# Designing a minibinder against a thioredoxin domain

A tryptophan sits just ahead of the paired cysteines in the target, a thioredoxin domain-containing protein from Bacteroidota. A 64-residue minibinder is modelled against this patch. All structures and effects on binding here come from computation, with nothing measured.

Target sequence: MKTKSVLIVCLCFFFISVNAQTNTQETADAVMSKAYAQAKKENKKVLLMFHASWCGWCKRMDANMEKPEVKPYFDKNFVITHLTVLEAKDKKHLENPGAMQMMEKYKGGNSGIPYWLIFNSKGKLLADSRDDAGQNLGCPASEKEVSAFLKKLRKTTRISAKERAAVSKAFIIKE

Starting binder: QDPPDYYPYDNPSPEFKRELERRGYDVLPEAAPGGRSRIAVPVPDGADPDEVRRRADAIRREVE

This is the structural model for those sequences.
């Protein structure tokens, strides 16, 4: 038996194995550990949003928080972080491993996305995106939904009357 | 410009969701304003977006 044949087989296996296995997203635990460390360093809360590549209302919430009139408030108070869940079958590689289990752990398994959580820098849950009736606010857009959102922001951060008015203007979709 | 990556359906019946899943479509829950029930039906890579839309619409008409 020639030694050349054994070498060729080994190289083929290494090539295939390496390429197939190297493109996994960070785990949910790793993402959150980094977010808590940054929040501790900067004396902020963590705002976690569960999202997906197809989620238009997730993109709307990010865009709203980036509006110039509210961005200073959100940047001052939050490390904003994302975990990818609920991707289509051909896009599961986009999901953070463990993210769906974390969403379920925090009572979001039946809520749809966006689903968001507010933690302190020690990982204690302070608020979630469900209203008093258990309905997911998602990206708040009605006056009632934005009022509920503002209540959660007042509970978890210092927010001025001017900042609350700016959040209302940024989020409310008038009919 | 680019064709849509998914089609939204507001207030889907349980029958519509089950039939979509039975035919191999993804059925992905999105929270919409006003407390509305909503799903996204993604267009698979390489699939014709208009055909996905027409088939999903036809399924809804058939079961609702």

That tryptophan is the target's Trp54, with Trp57 close by. The binder's second strand runs past both and makes backbone hydrogen bonds to the target's Ile113, while binder loops meet target residues 88 to 91. Each trial starts from, and is compared with, the best design so far.

## Asp26 to Arg

Q: Does Asp26 to Arg weaken or strengthen the predicted association?

A: It weakens it greatly. The binder's Asp26, in a loop, lies against the target's Ala88 and Lys89, forming a salt bridge with the lysine and a hydrogen bond to its backbone. With arginine, the binder cannot be placed reliably, plausibly because positive charges now meet.

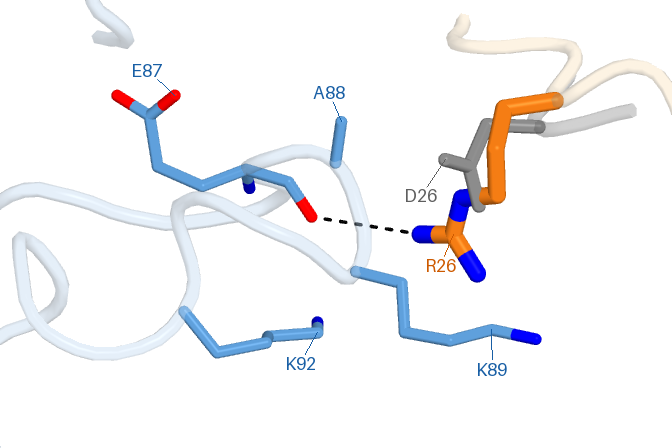
Asp26 to Arg near the target's Ala88 and Lys89, with the old side chain gray, the new one orange and target residues blue. These views use one predicted model apiece and draw its polar contacts as dashes; the text goes by what most predictions agree on, which may be fewer bonds.

## Glu30 to Met, Asp45 to Lys

Q: True or false: Glu30 to Met with Asp45 to Lys would boost predicted affinity.

A: False; it falls sharply. Glu30, on the second strand, touches the target's Trp54, Cys55 and Trp57 and hydrogen-bonds to the backbone of Gly56 and Trp57. Loop residue Asp45 pairs with the target's Lys91. Neither new side chain can play the same polar role, which may be why the docking becomes uncertain.

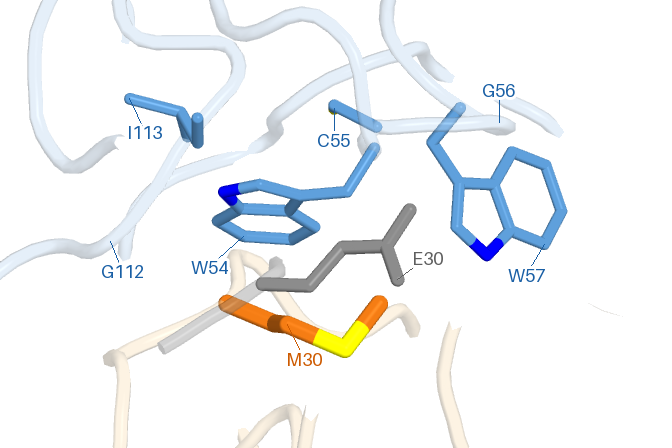
Glu30 to Met beside target residues Trp54 to Trp57.

## Ala31 to Val

Q: Is it true that Ala31 to Val would leave modelled binding unaffected?

A: Yes, essentially. This second-strand position keeps its backbone hydrogen bond with the target's Ile113. Valine adds contact with Gly112, Asn136 and Gly138, and the binder's Gly35 gains a bond to the target's Glu145, to no clear benefit. Alanine stays.

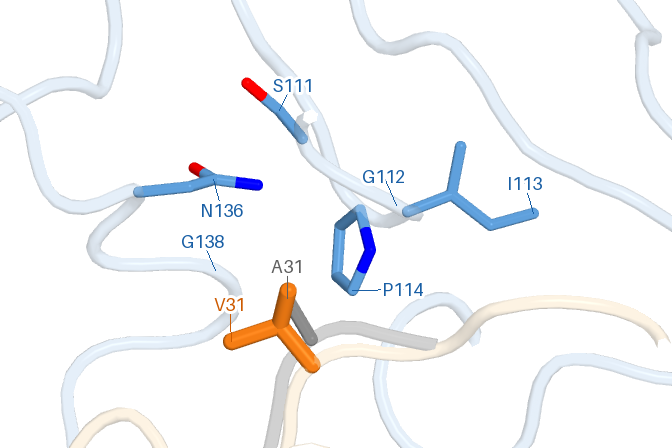
Ala31 to Val near the target's Gly112, Ile113 and Asn136.

## Pro33 to Glu

Q: Does Pro33 to Glu weaken the predicted interaction?

A: Yes, severely. Both residues rest on the target's Trp57 and Ala141 from the end of the second strand, so contacts do not explain it. Losing proline's rigidity, or bringing an acid near the target's Glu145, may be the cost.

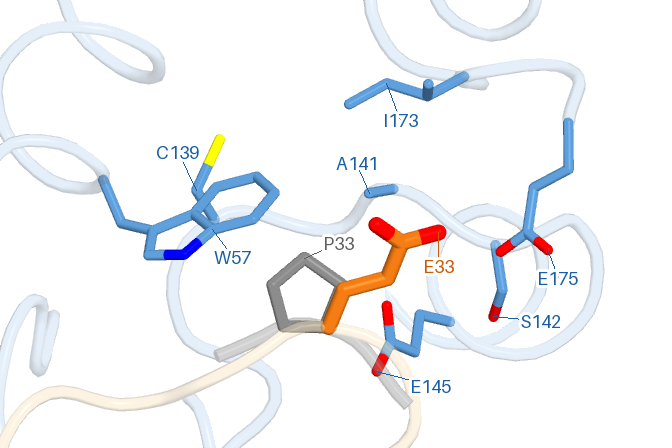
Pro33 to Glu near the target's Trp57, Ala141 and Glu145.

## Arg38 to Trp, Pro42 to Leu

Q: How would you describe the expected impact of Arg38 to Trp with Pro42 to Leu?

A: Strongly negative. On the third strand, Arg38 grazes the target's Trp57 and Pro42 sits against Ala88. The variant has no dependable binding mode, and either replacement could be responsible.

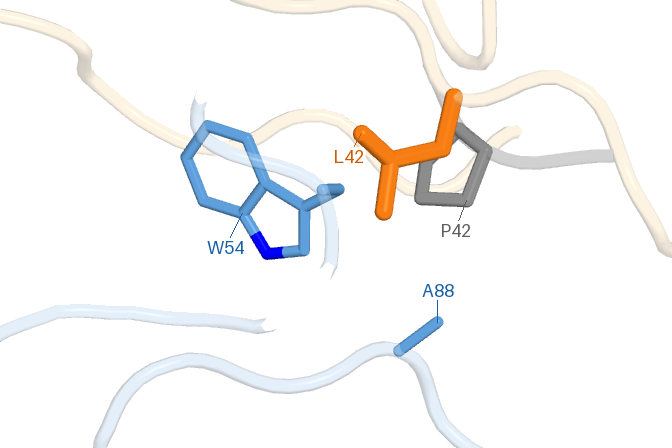
Pro42 to Leu near the target's Trp54 and Ala88.

## Ala32 to Ile

Q: Does Ala32 to Ile weaken or strengthen the modelled association?

A: It strengthens it. From the second strand, alanine hardly reaches the target's Trp57, whereas isoleucine settles against it. The larger, strand-favoring side chain probably buries more of the aromatic ring. Ile32 is carried forward.

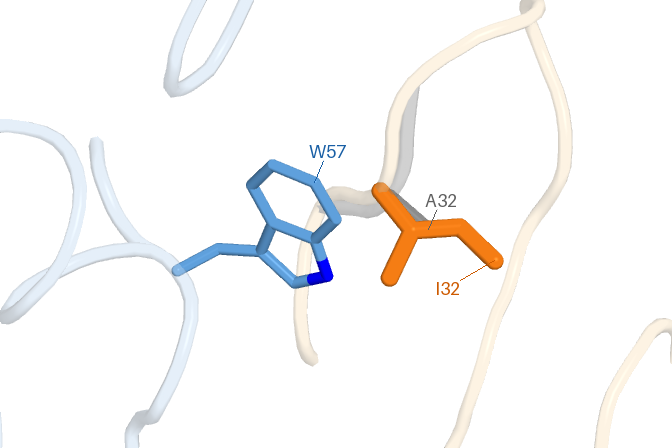
Ala32 to Ile beside the target's Trp57.

## Arg36 to Lys

Q: True or false: Arg36 to Lys would raise computed affinity.

A: False; it stays about level. Arg36, on the third strand, only brushes the target's Gln135, and lysine makes no lasting contact. The salt bridge from the binder's Asp45 to the target's Lys91 also disappears, suggesting it matters little. Arginine stays.

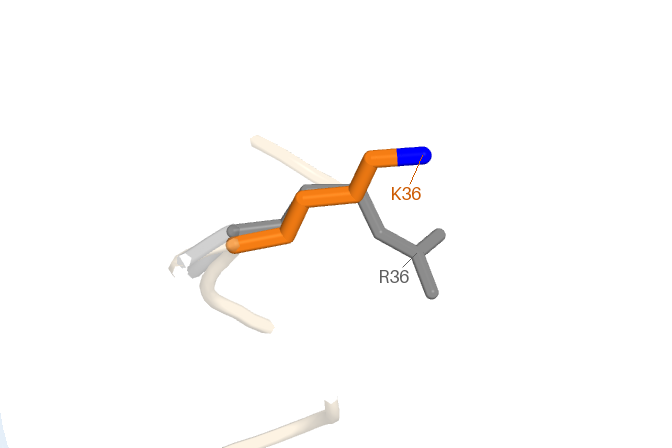
Arg36 to Lys, with no target residue close enough to draw.

## Ala31 to Leu, Ala40 to Ser

Q: Would Ala31 to Leu with Ala40 to Ser leave predicted binding unaffected?

A: No, it would drop steeply. Leu31 keeps the bond to the target's Ile113 and reaches Asn136, but the more polar Ser40, on the third strand, loses alanine's contact with Trp54. The binder's Tyr6 also loses its hydrogen bond to Trp54, and Asp45 its links to Asp90 and Lys91. The binder may sit less snugly, through either replacement.

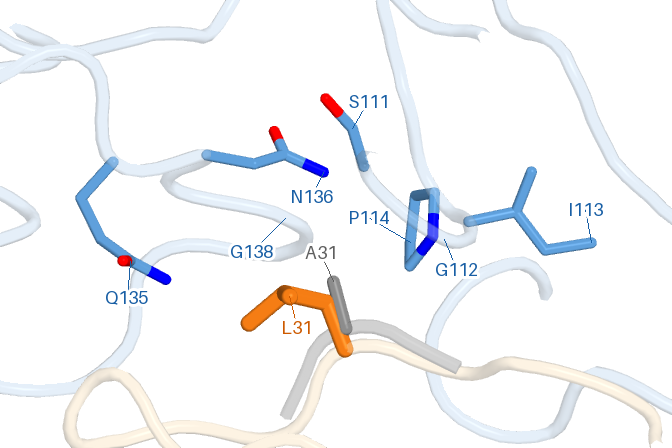
Ala31 to Leu near the target's Ile113 and Asn136.

## Glu30 to Ile

Q: Does Glu30 to Ile weaken the computed interaction?

A: Yes, drastically, and no reliable complex emerges. Isoleucine cannot accept the hydrogen bonds that glutamate takes from the backbone of the target's Gly56 and Trp57. Made alone, this replacement points to Glu30 as an anchor.

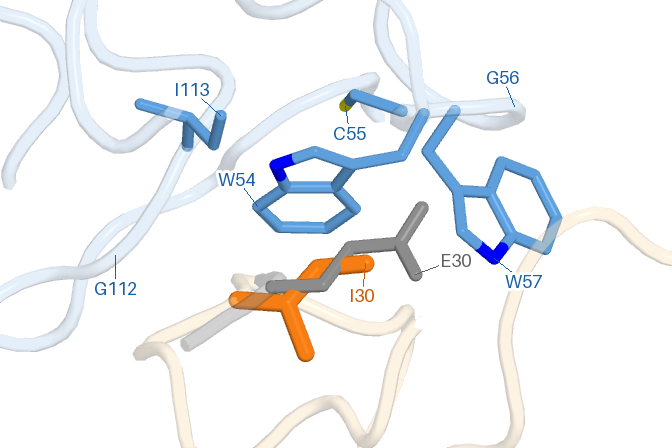
Glu30 to Ile beside the target's Cys55, Gly56 and Trp57.

## Asp26 to Glu, Asp45 to Tyr

Q: What impact on binding is expected from Asp26 to Glu with Asp45 to Tyr?

A: A positive one, and both are kept. Glu26 still lies against the target's Ala88 and Lys89 and bonds to the lysine's backbone, though the salt bridge goes, as does the bond from the binder's Gly24. Tyr45 only skims the target's Asp90, giving up aspartate's links to Asp90 and Lys91, and the binder's Asp5 now pairs with Lys91. Removing the like charge beside Asp90 may help, but neither replacement is tested alone.

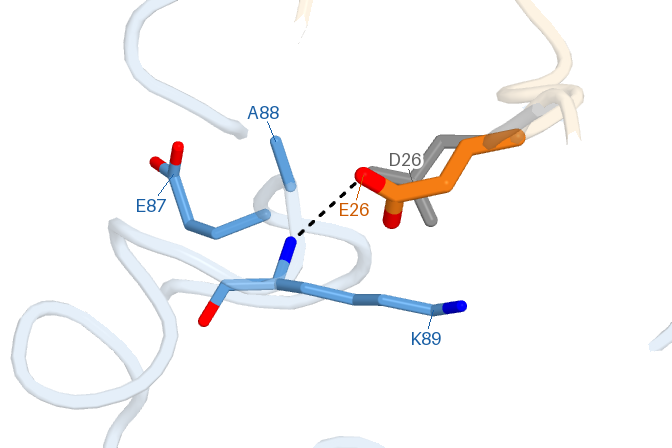
Asp26 to Glu near the target's Ala88 and Lys89.

## Leu28 to Trp, Ala31 to Asp

Q: Do Leu28 to Trp and Ala31 to Asp weaken or strengthen the predicted association?

A: They weaken it greatly, leaving the binder's position uncertain. Leu28, on the second strand, fits against the target's Trp54 and Ala88, where tryptophan may be too bulky. Asp31 may bury a charge beside the backbone pairing with Ile113.

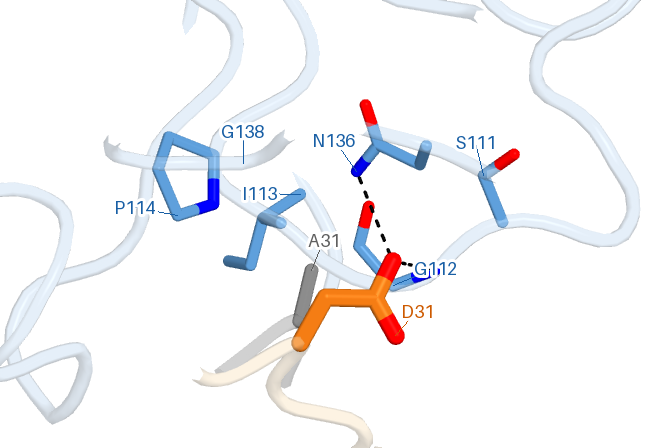
Ala31 to Asp near the target's Gly112 and Ile113.

## Leu28 to Glu, Ala31 to Thr

Q: True or false: Leu28 to Glu with Ala31 to Thr would boost modelled affinity.

A: False; it plunges, and no convincing complex forms. Threonine is shaped like the tolerated valine, so suspicion falls more on placing a charge against the target's Trp54 and Ala88, though this is not isolated.

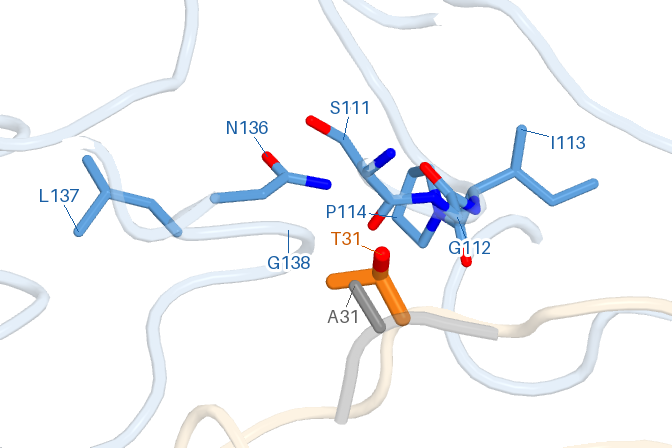
Ala31 to Thr, overlaid on the earlier design's pose, near the target's Ile113 and Asn136.

## Leu28 to Phe, Pro29 to Glu

Q: Is it true that Leu28 to Phe with Pro29 to Glu would leave computed binding unaffected?

A: No, it would drop. Phe28 adds the target's Leu86 and Glu87 to leucine's contacts. Its strand neighbor Glu29 keeps the backbone bond with Ile113 but loses proline's fit against Leu86 and Gly112, which may outweigh any gain.

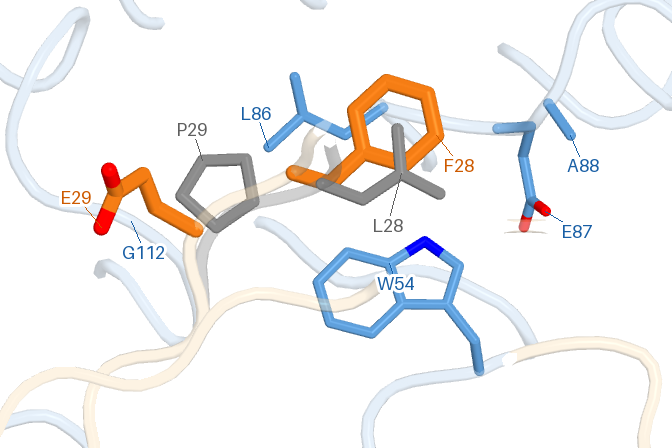
Leu28 to Phe and Pro29 to Glu near the target's Trp54, Leu86 and Gly112.

## Pro29 to Leu, Ala40 to Gly

Q: Do Pro29 to Leu and Ala40 to Gly weaken the predicted interaction?

A: Yes. Leu29 keeps the target's Gly112 and Ile113 as partners but trades Leu86 for Asn110. Gly40, lacking a side chain, lets go of Trp54. The binder's Gly35 gains a bond to the target's Gln135, apparently too little to offset the lost nonpolar contact.

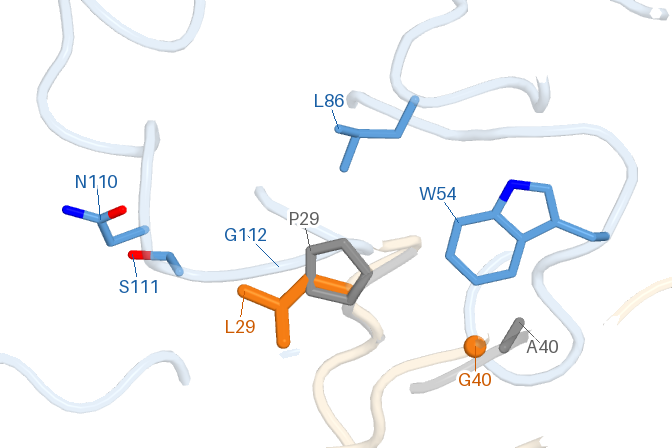
Pro29 to Leu and Ala40 to Gly near the target's Trp54, Leu86 and Asn110.

## Pro33 to Tyr, Gly35 to Tyr

Q: How would you describe the modelled impact of Pro33 to Tyr with Gly35 to Tyr?

A: Strongly negative, with no trustworthy placement. Pro33 lies on the target's Trp57 and Ala141, and loop residue Gly35 lightly meets Gln135 and Glu145. Large rings may crowd this spot or distort the binder's turn.

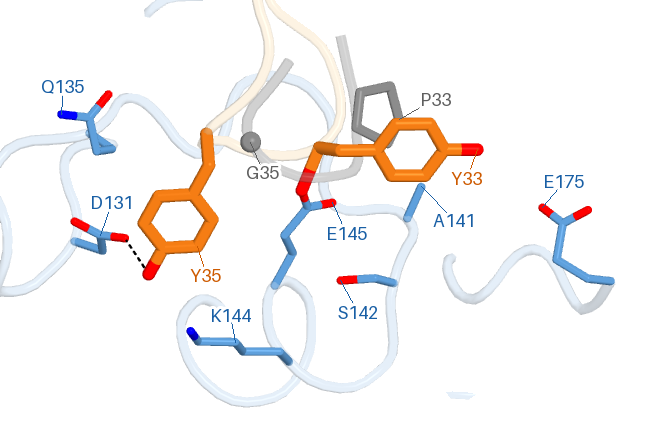
Pro33 to Tyr and Gly35 to Tyr near the target's Gln135, Ala141 and Glu145.

## Glu26 to Arg, Ile32 to Ser

Q: Do Glu26 to Arg and Ile32 to Ser weaken or strengthen the computed association?

A: They weaken it severely, and the docking becomes doubtful. Arginine again brings positive charge toward the target's Lys89, while serine removes the nonpolar bulk that meets Trp57. Both probably contribute.

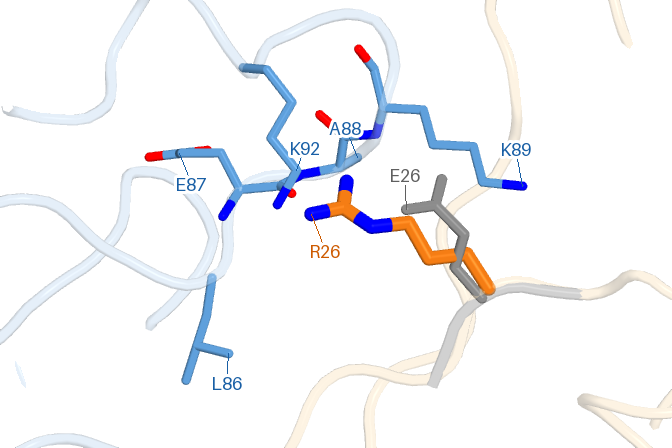
Glu26 to Arg, overlaid on the earlier design's pose, near the target's Ala88 and Lys89.

## Glu30 to Asp, Ala31 to Pro

Q: True or false: Glu30 to Asp with Ala31 to Pro would raise predicted affinity.

A: False; it falls steeply, without a well-defined complex. Aspartate may be too short to reach the backbone of the target's Gly56 and Trp57, and proline has no amide hydrogen to offer Ile113. Either could suffice.

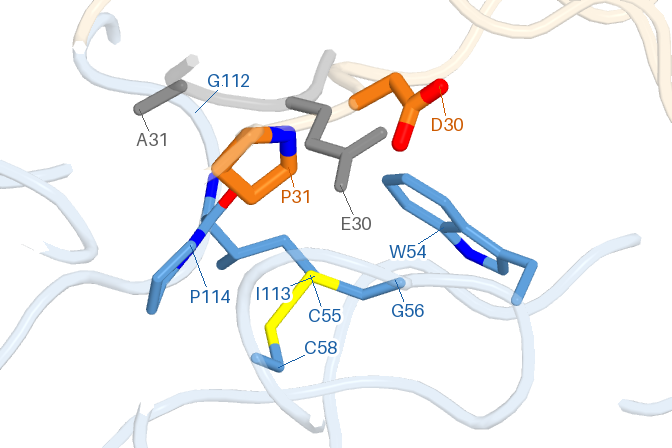
Glu30 to Asp and Ala31 to Pro, overlaid on the earlier design's pose, near the target's Gly56 and Ile113.

## Asp5 to Met, Asn11 to Asp

Q: Would Asp5 to Met with Asn11 to Asp leave modelled binding unaffected?

A: No, it would rise, and both are kept. These are loop positions. Met5 gives up the salt bridge to the target's Lys91, and neither new residue touches the target steadily. The contacts do not explain the gain.

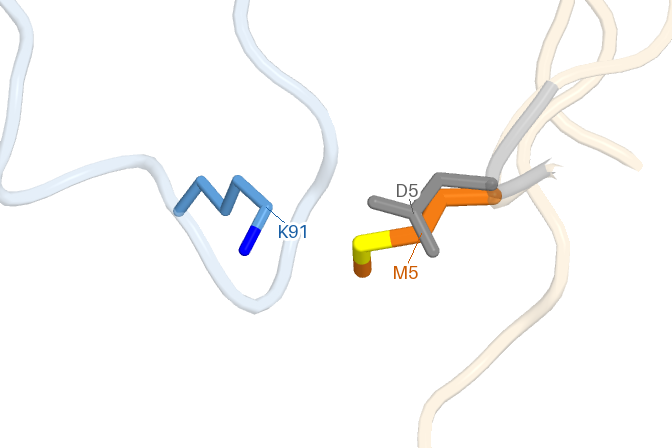
Asp5 to Met near the target's Lys91.

## Glu30 to Met, Ala31 to Leu

Q: Do Glu30 to Met and Ala31 to Leu weaken the predicted interaction?

A: Yes, greatly, and the binder has no secure placement. An earlier Leu31 variant still docks, so losing glutamate's hydrogen bonds to the target's Gly56 and Trp57 is the likelier cause.

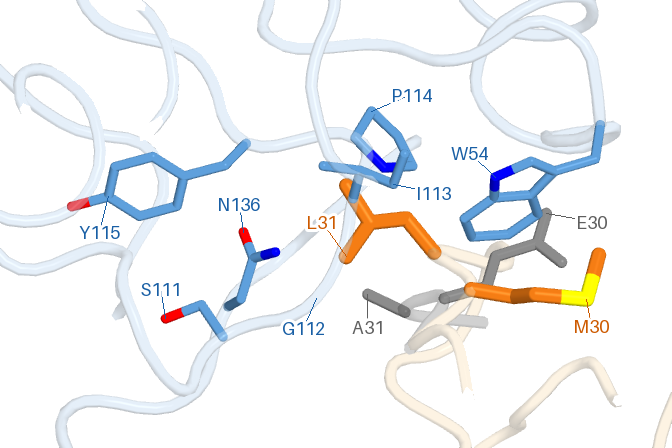
Glu30 to Met and Ala31 to Leu, overlaid on the earlier design's pose, near the target's Trp54 and Ile113.

## What the target wants

The best design overall carries Asp5 to Met, Asn11 to Asp, Asp26 to Glu, Ala32 to Ile and Asp45 to Tyr. It is predicted to bind far better than the start, with a confidently modelled interface.

Final binder: QDPPMYYPYDDPSPEFKRELERRGYEVLPEAIPGGRSRIAVPVPYGADPDEVRRRADAIRREVE

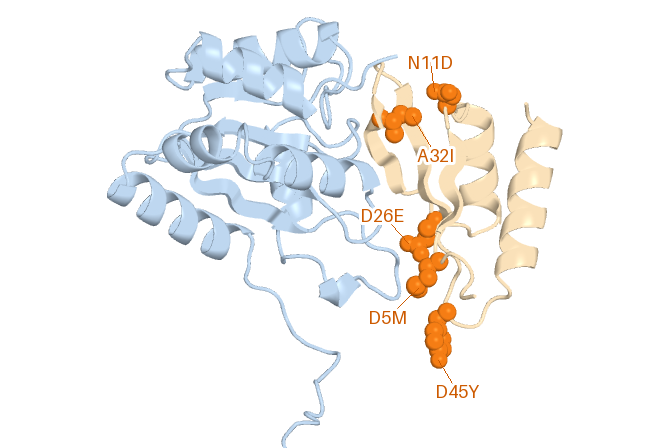
The final complex, with the target pale blue, the binder pale orange and side chains that differ from the start as orange spheres.

The predictions favor an interface carried by the binder's second strand. Glu30 bonds to the backbone of the target's Gly56 and Trp57, while Pro29 and a small residue at 31, alanine or valine, pair with Ile113. Nonpolar side chains cover the tryptophans: Ile32 and Pro33 on Trp57, and Leu28, Ala40 and Tyr6 on Trp54. At the edges, an acid at 26 suits the target's Lys89, Pro42 meets Ala88, and the glycines at 34 and 35 bond to Glu145. A salt bridge to Lys91 appears dispensable.

The predictions argue against arginine at binder position 26, glutamate at 33 and giving up Glu30. Less certainly, since these replacements come in pairs, they also disfavor changing Leu28, Pro29 or Ala40, putting aspartate or proline at 31, and adding large rings at 33 and 35.